# Interface edits in a helical minibinder against an SRPBCC family protein

Target, an SRPBCC family protein from Microbacteriaceae: MHTAERRIAVSPAVVVRVLSDARSLAAWNPALGPIRPADARVVVGRPYRTVIRGFLPAVVTFTRVDETAVEYRLEGAGAQETGRWLIDRTADGASVVTHAFEHAGALLVVFRRAFVLVADWRLERLDHEARALVA

Starting binder, 74 residues: SLRELRREYRRLDEEEDAALAAARAELERARKRFGKRAERALRAVDRLSRAKDRIRDWVEEQFDESERLRAEEQ

Co-folded model of the target and the binder:
């Protein structure tokens, strides 16, 4: 289990907009290459093809997309990730975003140390992307 | 700090490389005695080493990106 949390100075609606835009996922999420189909808002249950870290073909499927949570499953040969983004609104209208994910499959288990910072890196890039969107 | 995290990652990465090299050397010595089993294990170690190289490159890219993003905020 990997988890991290970050305050992002934009509303939950903006956070969900970035998290659910398949056109730009590869721009900020370092684990993913370009997403096909490039939907402006991902459809729950629809398979989205990508390449993990530039070499492993995979499919991401979103299982929940709303202003409180975005949940997904990422599946490639020998590598599986189940993850979520939990979005809490602060009193001043910003967001506190918690990202958590679990890995399965022999490939990801062997290299688990390389993934210690991935939740933090994803949140850092999400924060940058979200703030750029509303700037 | 980001520099400290990067140094720690590199230290651990070097330890993993050394462990893989030691495993490879042991399998090479066993090759004459255990044939096909040792050969399959050597191929698995080689696949792991190649995967590790790609993951290292990716991790270094993420540290570089984090440095770039932090510099833009200053």
């Amino acid at each position: 289990m990997h988890t991290a949390e970050r305050r992002i100075a934009v509303s939950p609606a903006v956070v969900v907009r970035v998290l659910s835009d398949a056109r730009s996922l590869a721009a900020w999420n370092p684990a993913l290459g370009p997403i096909r189909p490039a939907d402006a808002r991902v459809v729950v249950g629809r398979p989205y093809r990508t390449v993990i870290r530039g070499f492993l073909p995979a499919v991401v499927t979103f299982t929940r997309v709303d202003e409180t949570a975005v949940e997904y499953r990422l599946e490639g040969a020998g590598a599986q990730e189940t993850g979520r983004w939990l979005i809490d609104r602060t009193a001043d209208g910003a967001s506190v975003v918690t990202h958590a994910f679990e890995h399965a499959g022999a490939l990801l288990v062997v290299f688990r140390r390389a993934f210690v910072l991935v939740a933090d890196w994803r949140l850092e890039r999400l924060d940058h992307e979200a703030r750029a969107l509303v700037a | 700090s980001l520099r400290e995290l990067r140094r720690e990652y590199r230290r651990l990465d070097e330890e993993e490389d050394a462990a893989l090299a030691a495993a490879r050397a042991e399998l090479e010595r066993a090759r004459k005695r255990f044939g096909k089993r040792a050969e399959r294990a050597l191929r698995a170690v080689d696949r792991l080493s190649r995967a590790k190289d790609r993951i290292r490159d990716w991790v270094e890219e993420q540290f570089d990106e984090s440095e770039r993003l932090r510099a833009e905020e200053q």

The target site combined a helical surface, running from Phe111 through Trp121 to Arg131, with loop residues Pro30 and Arg53 and strand residue Phe55. Binder helix 2 supplied most of the starting contacts, while helix 1 reached target Arg113 and Leu117. All structures and binding outcomes described here were predicted computationally rather than measured.

Each mutant was made from, and compared with, the working design, meaning the best one up to that point. Residues belong to the binder unless identified as the target's.

## Contacts around target Arg113 and Pro30

In p.Glu16Met + p.Trp58Tyr, the original glutamate had formed a salt bridge with target Arg113. The tryptophan had hydrogen-bonded to the target's Pro30 backbone and rested against its Pro30, Arg53, Val118 and Trp121. The mutant was inferior by the score and could not be placed reliably. Disturbing both anchors may have left too little support in this background.

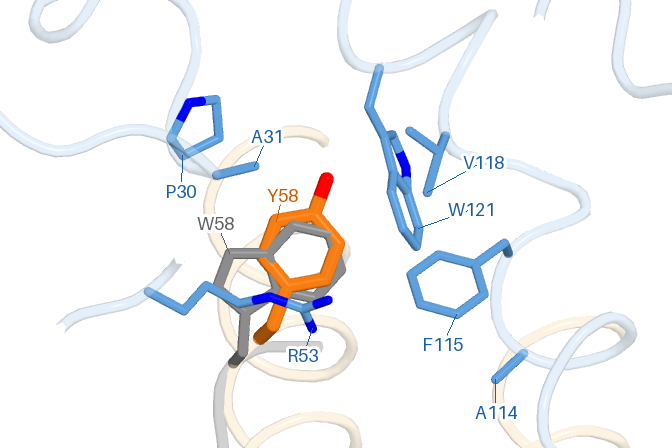
The p.Trp58Tyr edit, with the old side chain gray, the new one orange, and target residues including Pro30, Arg53 and Trp121 blue. Here and below, any dashes link polar atoms that lie close in one sampled model; a bond that most other predictions lack is treated as absent in the text.

The pair p.Glu16Asp + p.Phe63Gln shortened the same glutamate and replaced a helix 2 ring lying against target Leu117 and Trp121. It gave a poorer predicted binder with an uncertain position. Reduced reach of the acid or loss of nonpolar packing could have been responsible.

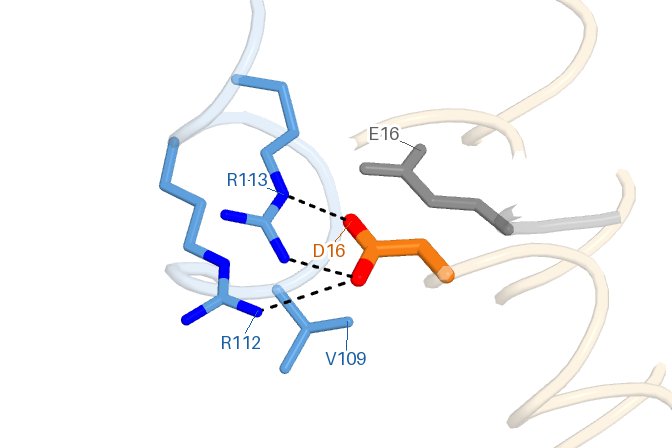
The p.Glu16Asp edit beside target Val109, Arg112 and Arg113.

Mutant p.Arg54Val + p.Trp58Tyr + p.Glu73Arg altered helix 2 at a contact with target Phe55, the ring beside target Pro30, and a salt bridge to target Arg131. It was superior by the score and became the working design. Val54 met target Arg53 and Phe55, Tyr58 met target Pro30, Ala31 and Arg53, and Arg73 paired with target Asp127 despite nearby positive charges. Elsewhere, Arg47 hydrogen-bonded to the target's Ala77 backbone, and Glu16 traded its salt bridge for contact with target Phe111. Since Tyr58 had also appeared in an inferior mutant, the accompanying edits probably mattered.

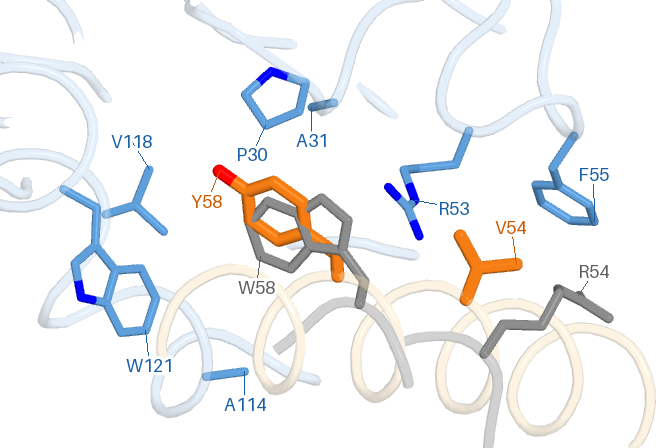
The p.Arg54Val + p.Trp58Tyr edits with target Pro30, Ala31, Arg53 and Phe55.

## Helix 1 and the target's helical surface

The edits p.Leu5Gln + p.Leu12Tyr + p.Glu16Met replaced residues touching target Leu117, Arg113 and Phe111, respectively. The result was a far better predicted binder, and all three were kept. Gln5 stayed against target Leu117, while Tyr12 spanned target Phe111, Arg113 and Ala114. Leu20 joined Met16 at target Phe111, and Leu48 reached target Leu107. A more complete nonpolar enclosure of that phenylalanine plausibly helped, although no edit was isolated.

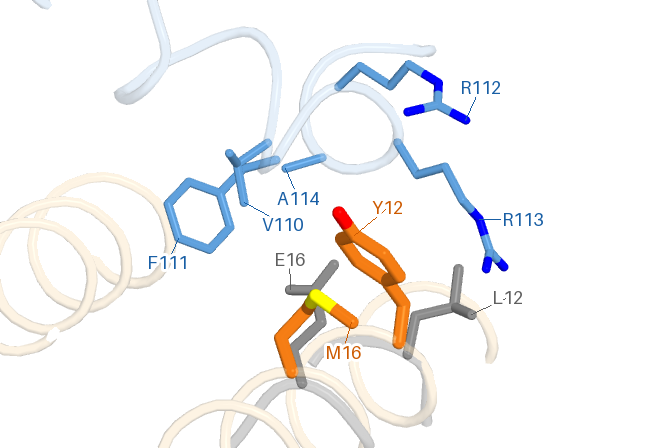
The p.Leu12Tyr + p.Glu16Met edits alongside target Val110 through Ala114.

In p.Tyr9Leu + p.Arg56Phe, the tyrosine had touched target Ala114, whereas the helix 2 arginine had lacked a steady partner. This mutant proved superior by the score and was carried forward. Both new side chains contacted target Ala114, whose methyl group likely suited nonpolar neighbors. Tyr12 also gained a hydrogen bond to the target's Val110 backbone, and Glu15 a salt bridge to target Arg113.

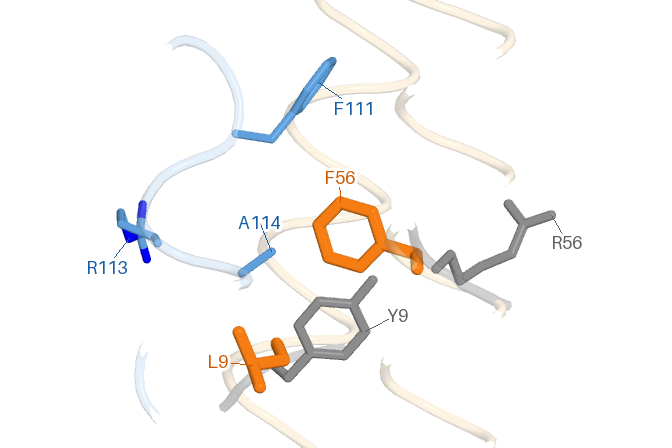
The p.Tyr9Leu + p.Arg56Phe edits near target Phe111, Arg113 and Ala114.

Mutant p.Gln5Arg + p.Tyr12His + p.Glu72Val changed a contact with target Leu117, the broadly engaged tyrosine, and a glutamate grazing target His128. By the score it was far inferior. Arg5 kept its partner and Val72 had none, while His12 touched only target Arg113. The Glu15 salt bridge and some Leu20 and Leu48 packing vanished, suggesting that the smaller ring supported its neighbors less well.

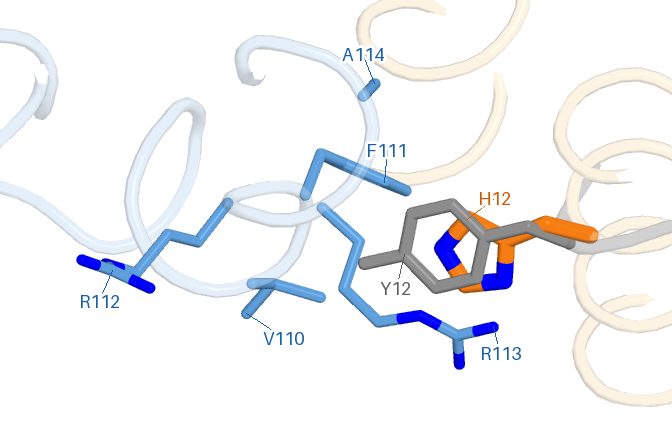
The p.Tyr12His edit with target Val110, Phe111, Arg113 and Ala114.

## The middle and C-terminal end of helix 2

Before p.Gln62Asp + p.Ser66Asn + p.Arg73Gln, Gln62 had touched target Trp121 and hydrogen-bonded to target Arg125. Ser66 had hydrogen-bonded to target Glu124, and Arg73 had paired with target Asp127. Predicted binding was much poorer, and no dependable complex emerged. These polar contacts may have required particular side-chain lengths and charges.

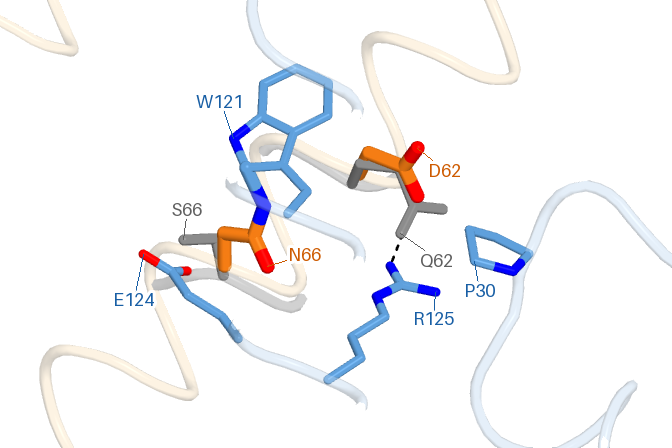
The p.Gln62Asp + p.Ser66Asn edits near target Trp121, Glu124 and Arg125.

The combination p.Leu2Met + p.Gln62Tyr + p.Leu69Ile replaced that glutamine, a helix 1 leucine brushing target Leu117, and a leucine against target Glu124, Arg125 and His128. It was far inferior by the score. Met2 had no steady contact, Ile69 kept the same partners, and Tyr62 lay against target Pro30, Trp121 and Arg125 without the hydrogen bond. That loss may have contributed, but the contacts did not clearly explain so large a decline.

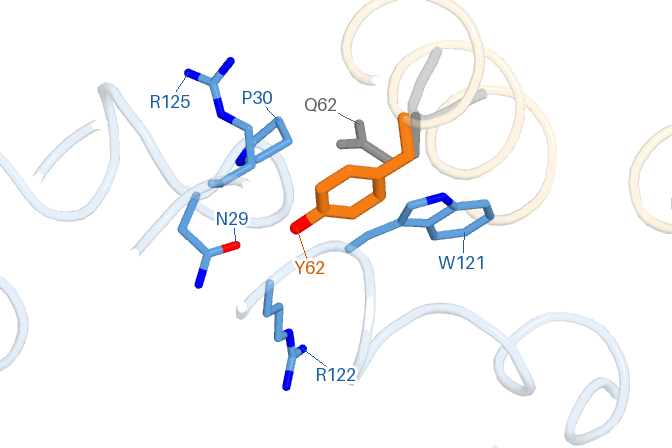
The p.Gln62Tyr edit among target Pro30, Trp121 and Arg125.

In p.Lys52Leu + p.Ile55Met + p.Tyr58Trp, Lys52 had touched target Phe111, Ile55 target Phe111 and Phe115, and Tyr58 target Pro30, Ala31 and Arg53. A far poorer predicted binder resulted, with no reliable placement. All the replacements could pack against nonpolar surfaces, so shape may have mattered more than hydrophobicity.

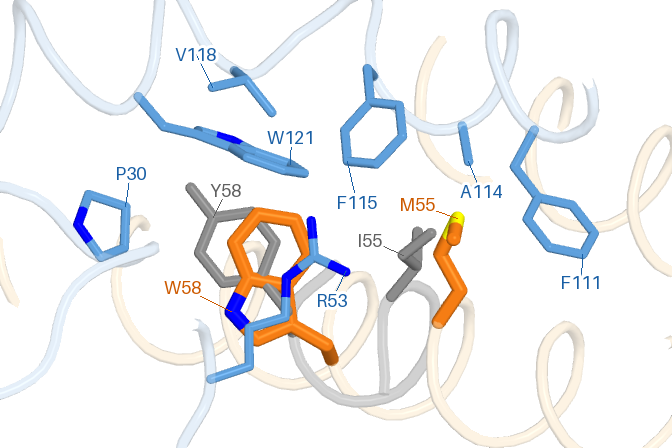
The p.Ile55Met + p.Tyr58Trp edits with target Pro30, Arg53, Phe111 and Phe115.

Mutant p.Ile55Arg + p.Leu69Glu + p.Arg73Lys changed the isoleucine against those two target phenylalanines, the leucine beside target Glu124, and the partner of target Asp127. It was markedly inferior by the score, and its binding mode was unresolved. Burying a charge among aromatic rings and placing one acid beside another were both plausible costs.

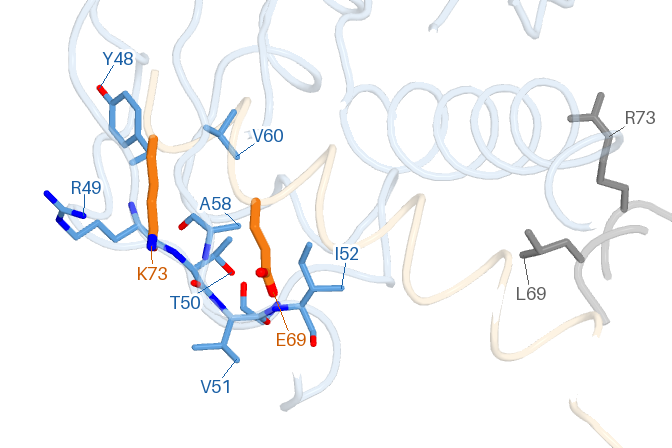
The p.Leu69Glu + p.Arg73Lys edits overlaid on the working design's pose, with target residues including Gly33, Tyr48, Arg49 and Ile52.

The edits p.Glu15Asp + p.Arg47Leu + p.Tyr58Arg affected the salt bridge to target Arg113, an arginine contacting target Ala77 and Leu107, and the ring beside target Pro30. This mutant was a much poorer predicted binder and lacked a trustworthy orientation. Leucine's side chain could not supply the hydrogen bond, and Arg58 may have been repelled by target Arg53.

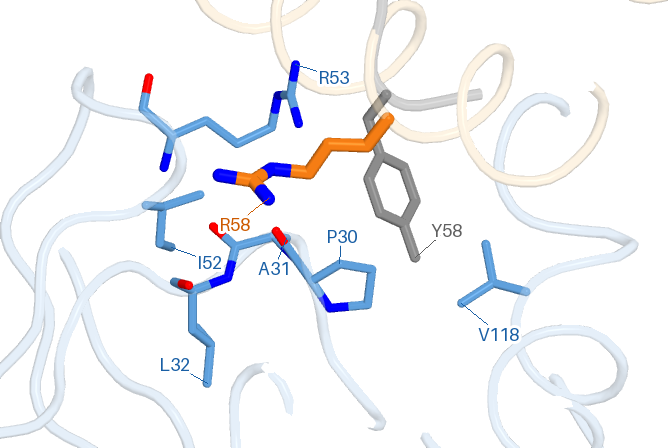
The p.Tyr58Arg edit overlaid on the working design's pose, near target Pro30, Ala31 and Arg53.

## The surroundings of target Phe111

In p.Glu15Lys + p.Ile55Thr, the glutamate had paired with target Arg113, and the isoleucine had spanned target Phe111 and Phe115. The mutant was inferior by the score. Lys15 found no steady partner, Thr55 retained only target Phe115, and Leu9 and Leu20 lost contacts. Charge reversal and a smaller, more polar side chain likely loosened this patch.

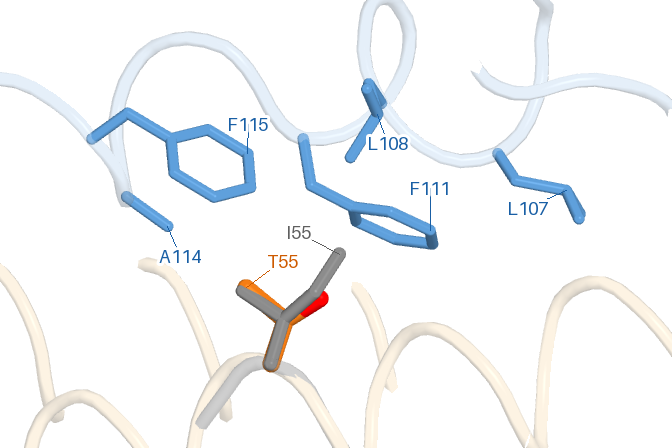
The p.Ile55Thr edit near target Leu107, Phe111 and Phe115.

The helix 1 pair p.Tyr12Gln + p.Leu20Trp replaced two residues against target Phe111, the tyrosine also bonding to the target's Val110 backbone. Predicted binding became far poorer. Gln12 touched only target Arg113, and Trp20 merely skimmed target Val110. Glu15 lost its salt bridge and Leu48 much of its packing, so a ring at position 20 apparently could not substitute for one at 12.

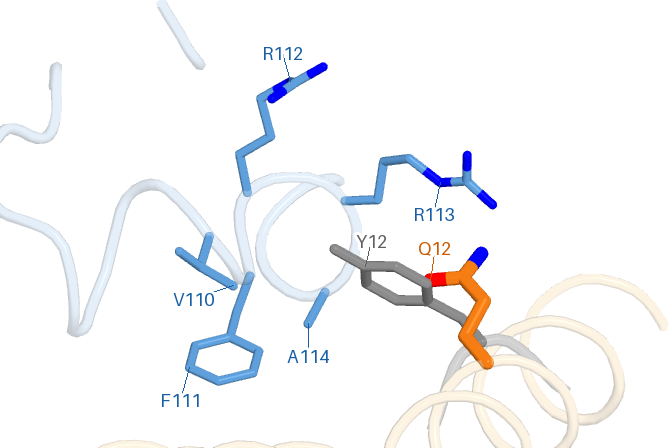
The p.Tyr12Gln edit alongside target Val110 through Ala114.

Mutant p.Leu48Val + p.Glu61Asp shortened two helix 2 residues, one touching target Leu107, Val110 and Phe111, the other paired with target Arg53. It was far inferior by the score. Asp61 preserved the salt bridge, but Val48 reached only target Phe111, which Tyr12 and Leu20 no longer touched. The Glu15 salt bridge also disappeared. This pattern suggested a need for leucine's reach, without isolating it.

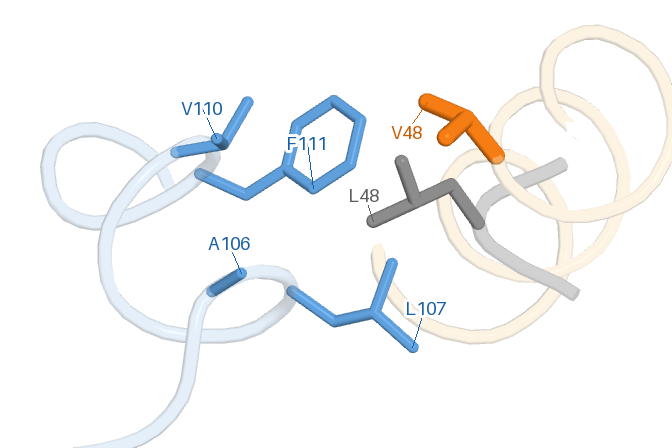
The p.Leu48Val edit with target Ala106, Leu107, Val110 and Phe111.

## The helix 2 face and its flanks

In p.Arg47Phe + p.Glu61Met + p.Ser66Phe, the old residues had made polar contacts with the target's Ala77 backbone, Arg53 and Glu124, respectively. The outcome was a much poorer predicted binder whose position remained uncertain. None of the new side chains could reproduce those interactions, and Phe66 may also have been too bulky.

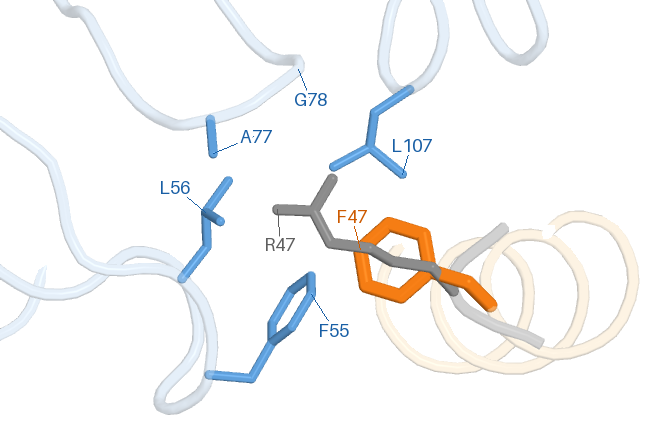
The p.Arg47Phe edit near target Phe55, Ala77 and Leu107.

The edits p.Arg50Lys + p.Val59Asn + p.Arg73Leu changed a contact with target Phe55, a valine against target Ala114 and Trp121, and the salt bridge to target Asp127. By the score, the mutant was far inferior. Lys50 kept its partner, Asn59 hydrogen-bonded to the target's Ala114 backbone, and Leu73 only grazed target Arg6 and Arg131. The new bond apparently did not offset the lost salt bridge or the cost of burying an amide.

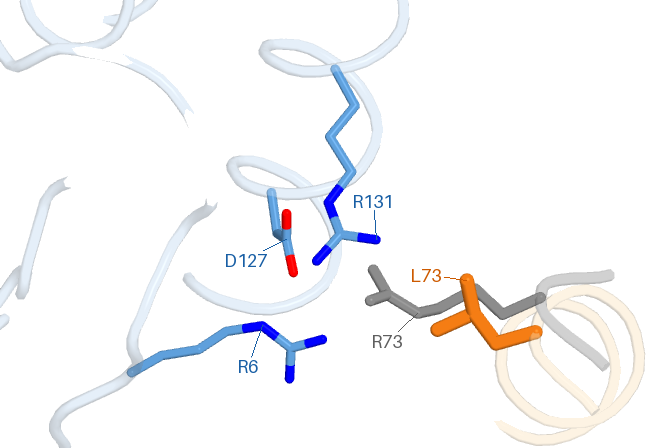
The p.Arg73Leu edit among target Arg6, Asp127 and Arg131.

Before p.Leu2Met + p.Leu20Phe + p.Ala51Arg, Leu2 had brushed target Leu117, Leu20 had met target Phe111, and Ala51 had sat against target Phe55 and Leu107. This was a far poorer predicted binder, with no convincing docked arrangement. Arginine may have crowded alanine's nonpolar niche, and position 20 may again have accommodated a ring poorly.

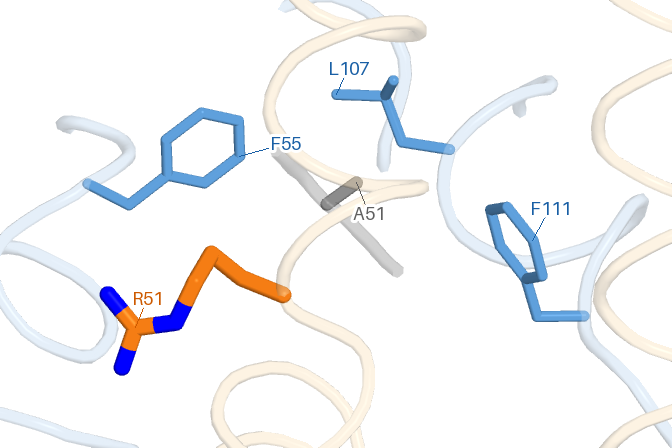
The p.Ala51Arg edit overlaid on the working design's pose, with target Phe55, Leu107 and Phe111.

Mutant p.Leu9Asp + p.Lys52Met + p.Tyr58Val altered contacts with the target's Ala114, Phe111 and Pro30 region, respectively. It proved greatly inferior by the score and could not be positioned with confidence. An acid in a nonpolar patch and removal of the ring at position 58 were possible causes.

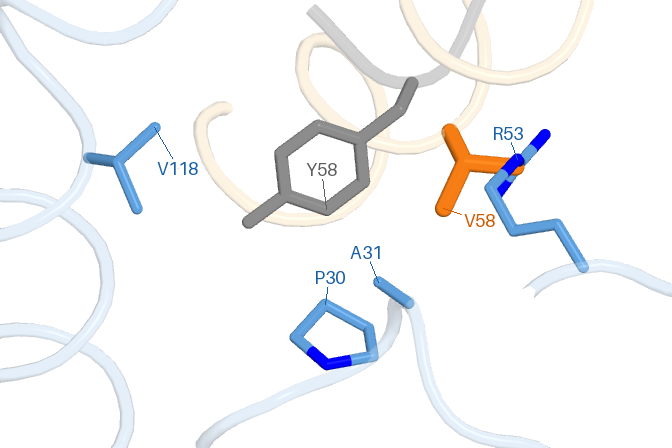
The p.Tyr58Val edit overlaid on the working design's pose, near target Pro30, Ala31, Arg53 and Val118.

## The interface as a whole

The best design overall carried p.Leu5Gln + p.Tyr9Leu + p.Leu12Tyr + p.Glu16Met + p.Arg54Val + p.Arg56Phe + p.Trp58Tyr + p.Glu73Arg. It was a far better predicted binder than the starting design, with a confidently modelled interface.

Its sequence was: SLREQRRELRRYDEEMDAALAAARAELERARKRFGKRAERALRAVDRLSRAKDVIFDYVEEQFDESERLRAERQ

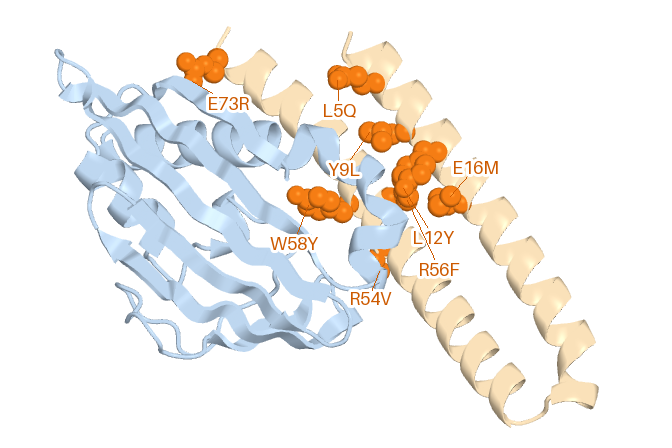
The final complex, with the target pale blue, the binder pale orange, and side chains differing from the start as orange spheres.

Because edits were always combined, preferences at single positions remained inferences. The predictions favored nonpolar packing around target Phe111 and Ala114 from both binder helices: Leu9, Tyr12, Met16 and Leu20 on one, and Leu48, Ile55, Phe56 and Val59 on the other. Tyr12 offered both a broad ring and a hydrogen bond to the target backbone. Compact Ala51 and Val54 suited target Phe55, Tyr58 suited the target's Pro30 loop, and Phe63 and Leu69 extended the packing along the target's helical surface.

Around this core, the predictions favored matched polar partners: acids at 15 and 61 for target Arg113 and Arg53, arginine at 73 for target Asp127, and hydrogen bonds from Arg47, Gln62 and Ser66. They disfavored mutants with smaller side chains at 12 or 48, aromatic rings at 20, no ring at 58, polar or charged groups at 9, 51, 55, 59, 63 or 69, or nonpolar replacements for those polar partners.